The target is a glutaredoxin domain-containing protein from Chloroflexota, and the binder is a nanobody (VHH).

Target sequence: MPNTEQPPADGVAIVYTHPTCGYCVLLKEDLSKDQIEYREIDVSKEPEKWSEVERLSGGDKITPVMVTATGEVEIGYKGIGCNYG

Starting nanobody: QVQLVESGGGLVQAGGSLRLSCAASGRTDSLAGTGWFRQAPGKEREFVAAIESILGNTYYADSVKGRFTISRDNAKNTVYLQMNSLKPEDTAVYYCAAARIFRSGDYRAEYYNYWGQGTQVTVSS

Folding the sequences together gives this model.
């Protein structure tokens, strides 16, 4: 079963990132290249957002994590992320 | 859905070398990383090395850095562990493992979804 979430209210993807994780950079580059709008939440600046990352990922402090415009949850960049737990 | 088969183990004298192979088959396009773990009798399984599928970054346990090299041949769906300067302390069953989600910085065995049957490496003094 694919991971799903309630779609973002404004139809804009949400990407949780950390500045020390190179896979976050790769994901953002792909989204920009494909002209996909997203809102970035930098968990190093908003540490309280780790709880949402953990909920979406099934318990991991991992970045990147994306909720797409349609509510699909993607953990990591092509399955690869940085773990901070 | 993914099968991993190790080969290349055996008996070698201290200071010697061996190359382990891990051939993957099945839905290998879903794998984000592949690694090696080892387990000596009476000890917990420990991480040895891993390689992730996108950039090819490699990761090593401190005990093997500088002596072991992990590499990948994508055409053959095979990951290798070149083990040089072997010590008796390297004696263990070596397991290939693969993960659908690869977590850089956290190499606990619980994160790996698929495991091979293991291959014995014995390093004699």

The site spans target strand residues I75 and I80 to N83, helix residues Y23 and L26, and loop residues D60, I62 and Y77 to G79. Numbering is sequential along each chain and follows no antibody scheme. All structures and effects on binding here are computed, with none measured in a laboratory.

At the start, the nanobody's CDR3 pairs its backbone with target G79, G81 and N83, while CDR2 lies against target Y23, L26, Y77, K78 and I80. Every mutation is in the nanobody, and each mutant is made from and compared with the parent, the best design up to that point.

I54L+N57Y changes CDR2, where I54 rests against target Y77, K78 and I80, and N57 hydrogen bonds to target Y23. Predicted affinity is higher, and this mutant becomes the parent. L54 lies against Y23 and Y77, Y57 only grazes Y23, and binder L55 loses its Y23 contact. The N57 hydrogen bond appears dispensable, but the contacts do not explain the gain.

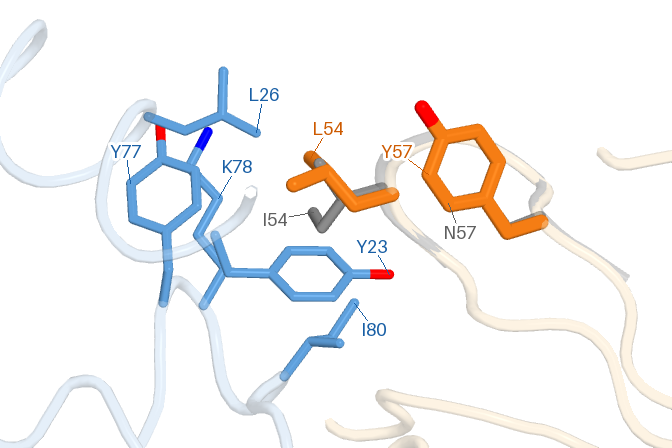
I54L+N57Y, with old side chains in gray, new ones in orange, and target Y23, L26, Y77, K78 and I80 in blue. Only one of the repeated predictions is pictured each time, with dashes for its possible hydrogen bonds; the text goes by what most predictions agree on, which may be fewer bonds.

L54V+I101P alters L54, which contacts target Y23 and Y77, and CDR3's I101, which contacts target I75. The mutant ranks far worse and cannot be placed reliably on the target. Proline may distort the backbone just before the paired stretch of CDR3, though the shorter valine could also contribute.

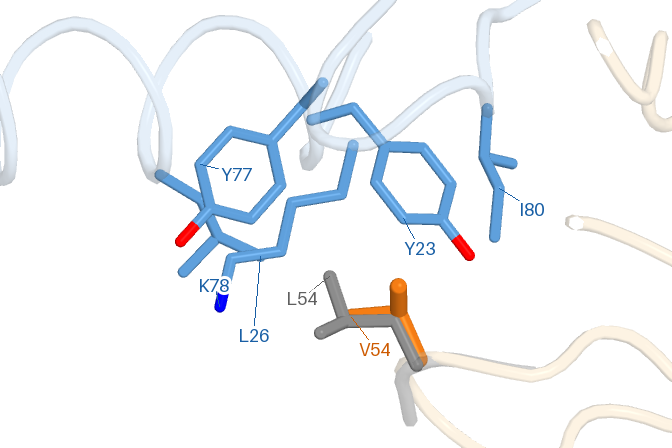
L54V beside target Y23, L26, Y77, K78 and I80.

L54I+S104I restores isoleucine at the position touching target Y23 and Y77, and replaces S104, whose backbone pairs with target G81 and N83. This mutant is expected to be a stronger binder and takes over as parent. I54 returns to K78 and I80, and I104 keeps the pairing while adding side-chain contact with Y23 and I80, although binder R103 leaves N83. Isoleucine suits strands and can cover these nonpolar surfaces, a plausible source of the gain.

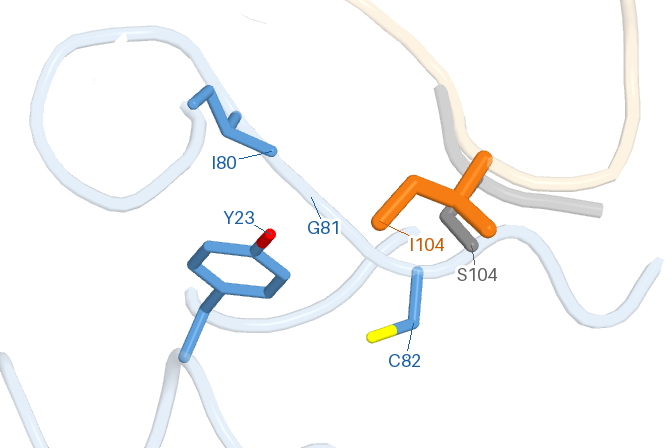
S104I beside target Y23, I80, G81 and C82.

In Y59L+R103K, the outgoing residues are Y59 of CDR2, which skims target Y23, and R103, which forms a salt bridge with target D60. Predicted affinity is much lower. K103 retains the bridge and touches target I62, but L59 has no lasting contact and binder D106 comes off N83. Charge alone may not replace arginine's broad guanidinium group, or Y59 may matter more than its light contact suggests.

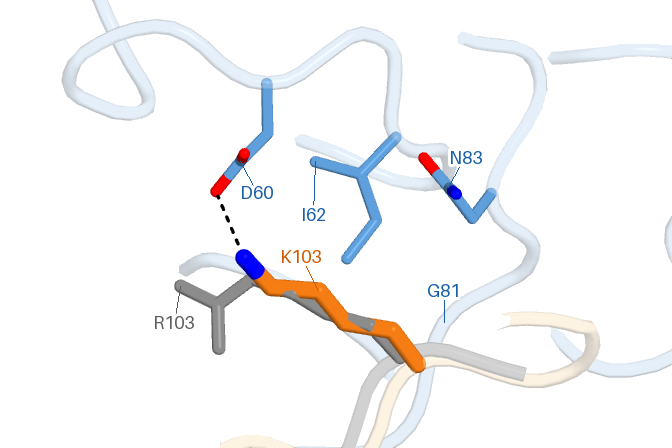
R103K beside target D60, I62, G81 and N83.

I54Y+D106S replaces I54, next to target K78 and I80, and CDR3's D106, next to target N83. It ranks about level with the parent, which is kept. Y54 sits against Y77 and K78, S106 still meets N83, and binder I104 adds contact with G81. Both positions seem tolerant.

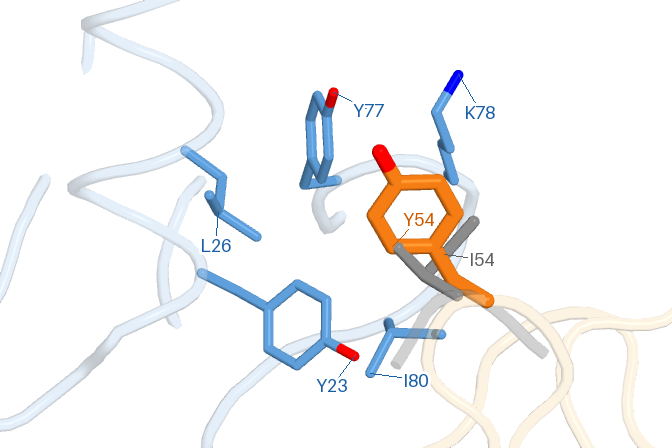
I54Y beside target Y23, L26, Y77, K78 and I80.

I104S+Y111D removes the side chain covering target Y23 and I80, along with CDR3's Y111, which hydrogen bonds to target D60. A much weaker binder is expected. S104 still hydrogen bonds to the strand but covers neither residue, and D111 makes no consistent contact. Binder R108 gains a salt bridge to D60, while D106 leaves N83. Lost nonpolar contact and a negative charge near D60 are both likely costs.

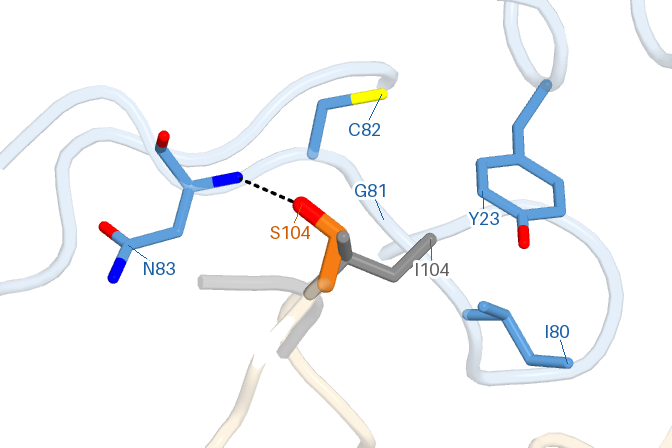
I104S beside target Y23, I80, G81, C82 and N83.

F102T+G105Y acts on the middle of CDR3. F102 pairs its backbone with target G79 and G81 and leans on I80, while G105 just brushes N83. The mutant ranks far worse, with no dependable binding geometry. Threonine may be too small to stand in for the ring, and tyrosine may not fit where the loop had glycine.

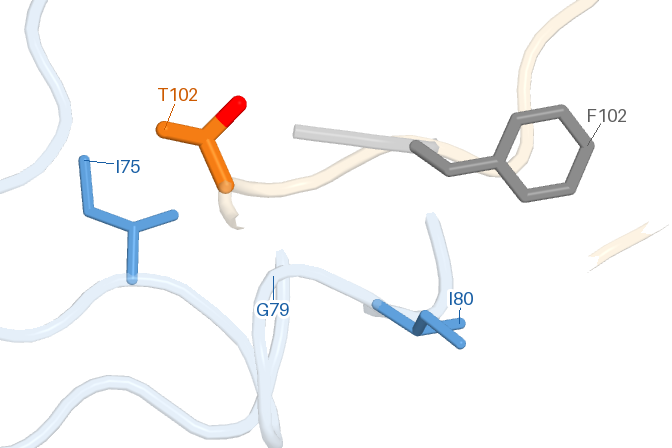
F102T laid onto the parent's pose, beside target I75, G79 and I80.

A32T+R100E changes two neighbors of target G79: A32 of CDR1 sits against it and R100 of CDR3 grazes it. Predicted affinity falls sharply. T32 gains a hydrogen bond to the G79 backbone and contact with I80, and E100 remains marginal. These contacts do not explain the drop, which could reflect crowding at 32 or charge reversal at 100.

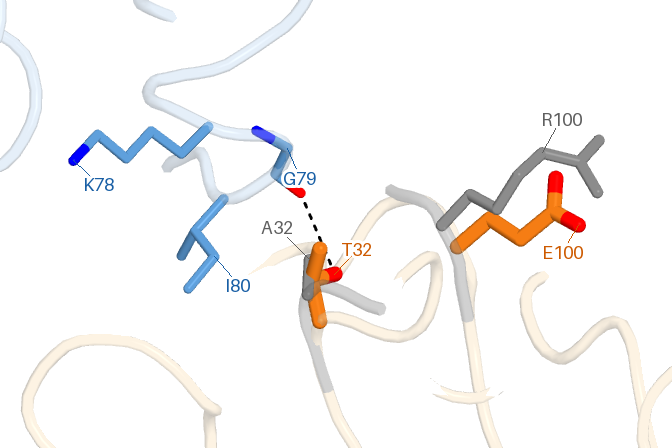
A32T+R100E beside target K78, G79 and I80.

I54W+R100H puts rings in place of I54, which touches target K78 and I80, and R100, at the fringe of target G79. Predicted affinity is essentially unchanged, so the parent stays. W54 rests on Y77 and K78 and H100 stays peripheral, while binder I104 reaches G81 and D106 hydrogen bonds to N83. Position 54 evidently has room for bulk, with no clear benefit.

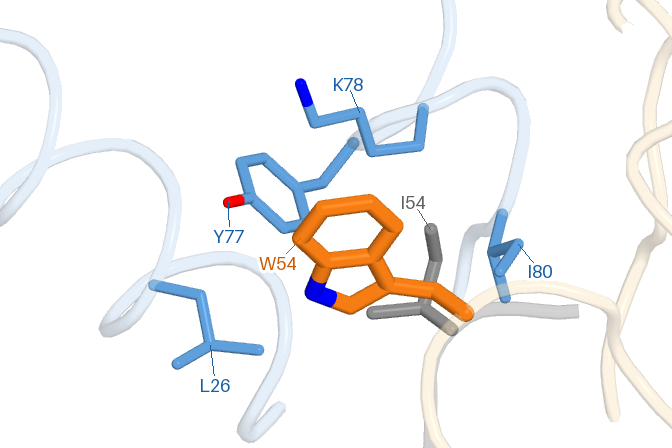
I54W beside target L26, Y77, K78 and I80.

A32S+Y107P pairs a change against target G79 with one at Y107, a CDR3 residue without persistent target contact. The mutant is expected to be a far weaker binder. S32 hydrogen bonds to the K78 and G79 backbone, but the nanobody shifts and its R103 loses close packing against D60. P107 has no stable contact either and may reshape the loop. Again, new hydrogen bonds at 32 accompany a loss, though the partner mutation clouds the cause.

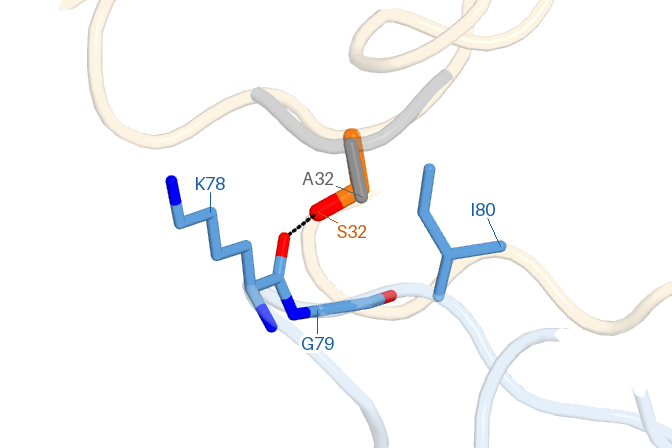
A32S beside target K78, G79 and I80.

L55F+Y111K replaces L55, which lies on target helix residues Y23 and L26, and Y111, the hydrogen bond partner of target D60. It ranks better and is the new parent. F55 covers the same helix residues, K111 forms a salt bridge with D60, and binder I54 gains contact with Y77. Binder D106 now lies close to the like-charged D60. A larger nonpolar face and a complementary charge could each help, and their shares are unknown.

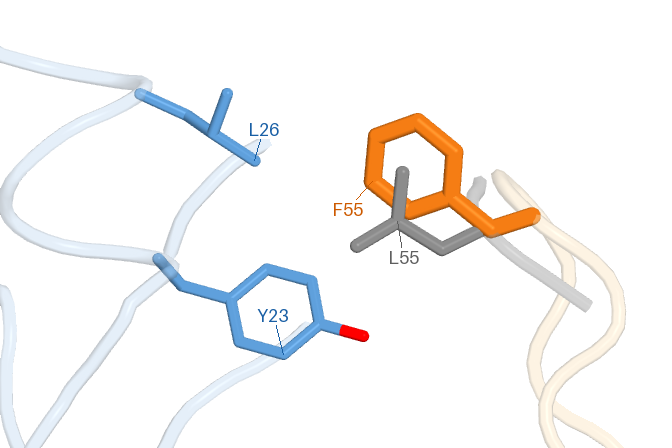
L55F beside target Y23 and L26.

F102Y+I104G changes both strand-pairing residues, F102 beside target I80 and I104 beside target Y23 and I80. Predicted affinity is far lower. Backbone hydrogen bonds persist, but neither new residue makes those side-chain contacts, and binder D106 leaves N83. Binder A32, E52 and F55 gain contact with target I80, Y23 and G22, respectively, without making up the loss. Pairing seems to need nonpolar packing alongside it.

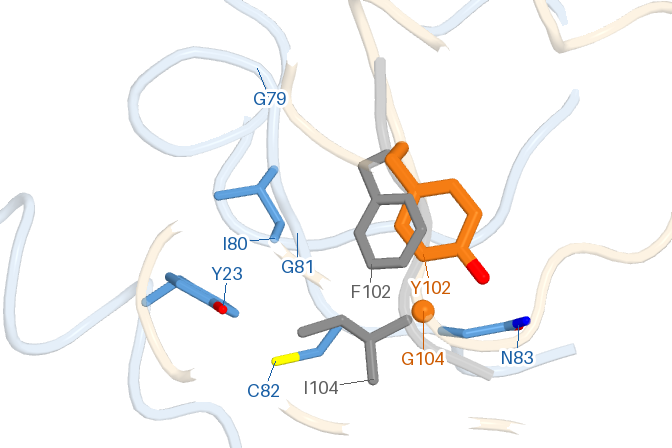
F102Y+I104G beside target Y23, G79, I80, G81, C82 and N83.

S53M+I104Y enlarges CDR2's S53, which lightly touches target I80, and I104, which covers target Y23 and I80. This mutant ranks much worse. M53 remains marginal, and Y104 keeps the backbone pairing but loses both side-chain contacts. Binder I101 gains G79 as I54 loses Y77. The ring probably fits poorly in the space isoleucine fills.

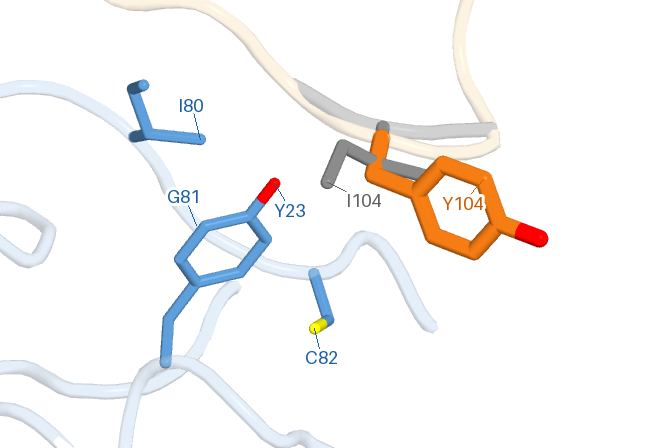
I104Y beside target Y23, I80, G81 and C82.

I54L+R100N revisits I54, now against target Y77, K78 and I80, and R100, which skirts target G79. The mutant is expected to bind about as well as the parent and is not carried forward. L54 trades I80 for Y23, and N100 remains at the edge. Leucine and isoleucine look roughly interchangeable here, hinting that the earlier gains owe more to N57Y and S104I.

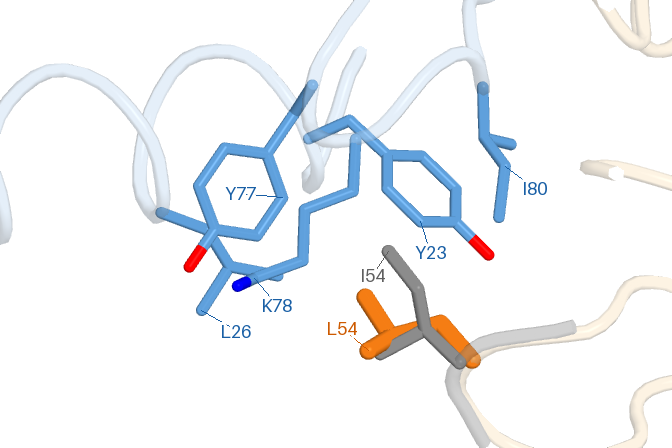
I54L beside target Y23, L26, Y77, K78 and I80.

E52V+S53D alters E52 of CDR2, which hydrogen bonds to target Y23 and contacts I80, and S53, which grazes I80. Predicted affinity is lower. V52 keeps the I80 contact but cannot form the hydrogen bond, and D53 has no lasting contact. Binder I54 also loses Y77, and F102 loses I80. The bond to Y23 may help hold the loops in place.

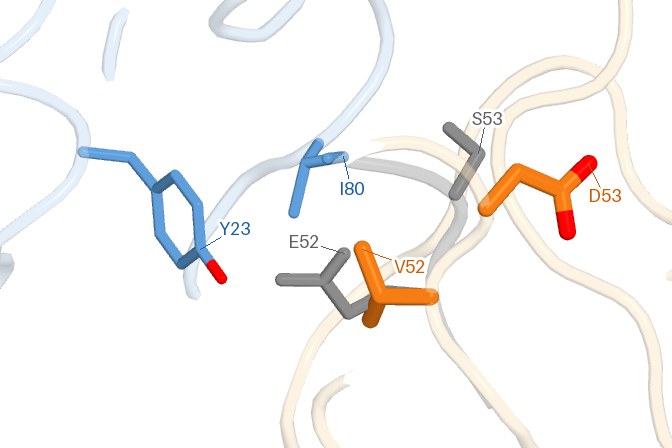
E52V+S53D beside target Y23 and I80.

F102T+R103D replaces F102, which pairs with target G79 and G81 and touches I80, and R103, which bridges to target D60 and touches I62. A far weaker binder is expected, and no reliable complex emerges. Aspartate would likely repel D60. Both mutants containing F102T lack a trustworthy placement, so threonine is suspect too.

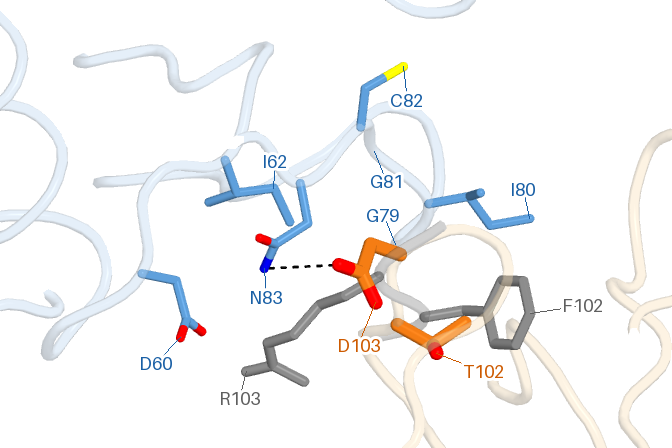
F102T+R103D beside target D60, I62, G79, I80, G81, C82 and N83.

F102L+G105S makes milder substitutions at F102, on target G79, I80 and G81, and at G105, on the margin of target N83. It ranks worse. L102 preserves the backbone pairing without the I80 contact, S105 still only brushes N83, and binder I104 loses Y23. Hydrophobicity alone may not replace phenylalanine's shape, although losing glycine could also matter.

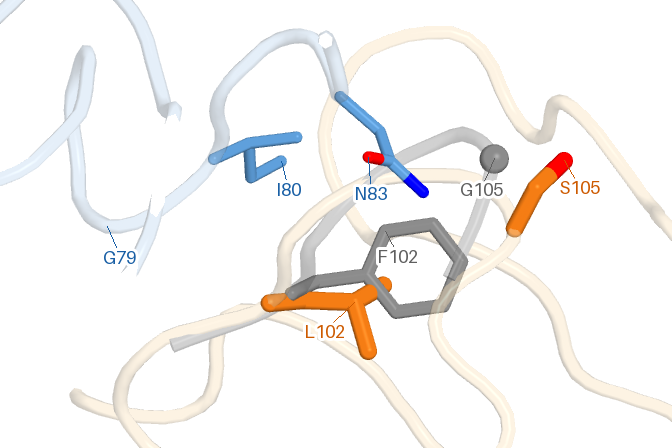
F102L+G105S beside target G79, I80 and N83.

E52W+I104L changes two residues that both contact target Y23 and I80, with I104 also pairing along G81 and N83. Predicted affinity drops steeply, and the complex cannot be modelled with confidence. Tryptophan may overcrowd this shared space, and leucine branches differently from isoleucine, so either could be responsible.

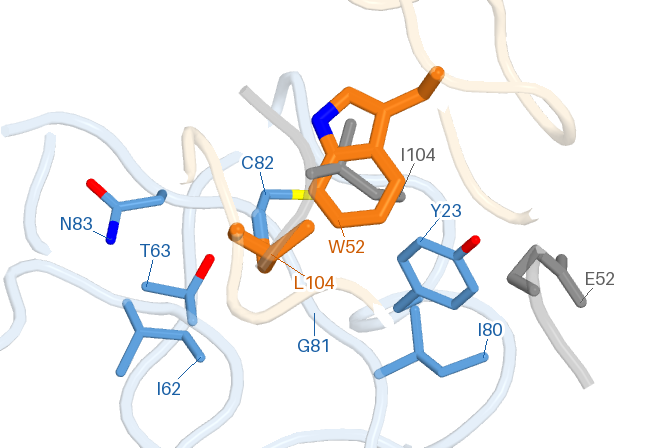
E52W+I104L beside target Y23, I62, T63, I80, G81, C82 and N83.

The best design overall carries L55F+N57Y+S104I+Y111K, with position 54 back at isoleucine. It ranks far better than the starting nanobody, and its interface is predicted with confidence.

Final nanobody: QVQLVESGGGLVQAGGSLRLSCAASGRTDSLAGTGWFRQAPGKEREFVAAIESIFGYTYYADSVKGRFTISRDNAKNTVYLQMNSLKPEDTAVYYCAAARIFRIGDYRAEKYNYWGQGTQVTVSS

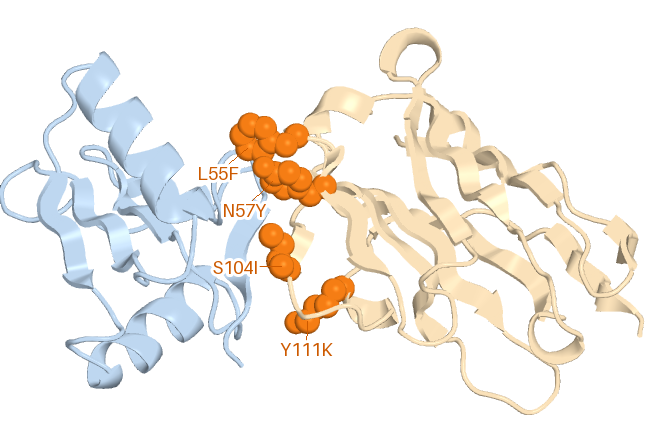
The final complex, with the target in pale blue, the binder in pale orange, and side chains that differ from the start as orange spheres.

Since mutations always come in pairs, individual preferences are inferences. The predictions favor a CDR3 that pairs with the target backbone at G79, G81 and N83 and covers the nearby nonpolar surface, with isoleucine at binder 101 against target I75, phenylalanine at 102 against I80, and isoleucine at 104 against Y23 and I80. Target D60 is best met by positive charge, from arginine at 103 and lysine at 111. In CDR2, they favor glutamate at 52 to hydrogen bond with target Y23, phenylalanine at 55 over Y23 and L26, and tyrosine at 57. Position 54 accepts several large aliphatic or aromatic residues, 100 accepts histidine or asparagine, and 106 accepts serine.

The predictions argue against acidic residues at 100, 103 and 111, prolines at 101 and 107, and replacing F102, I104 or G105. They also favor keeping alanine at 32 against target G79, where added hydrogen bonds bring no predicted benefit in the mutants tried.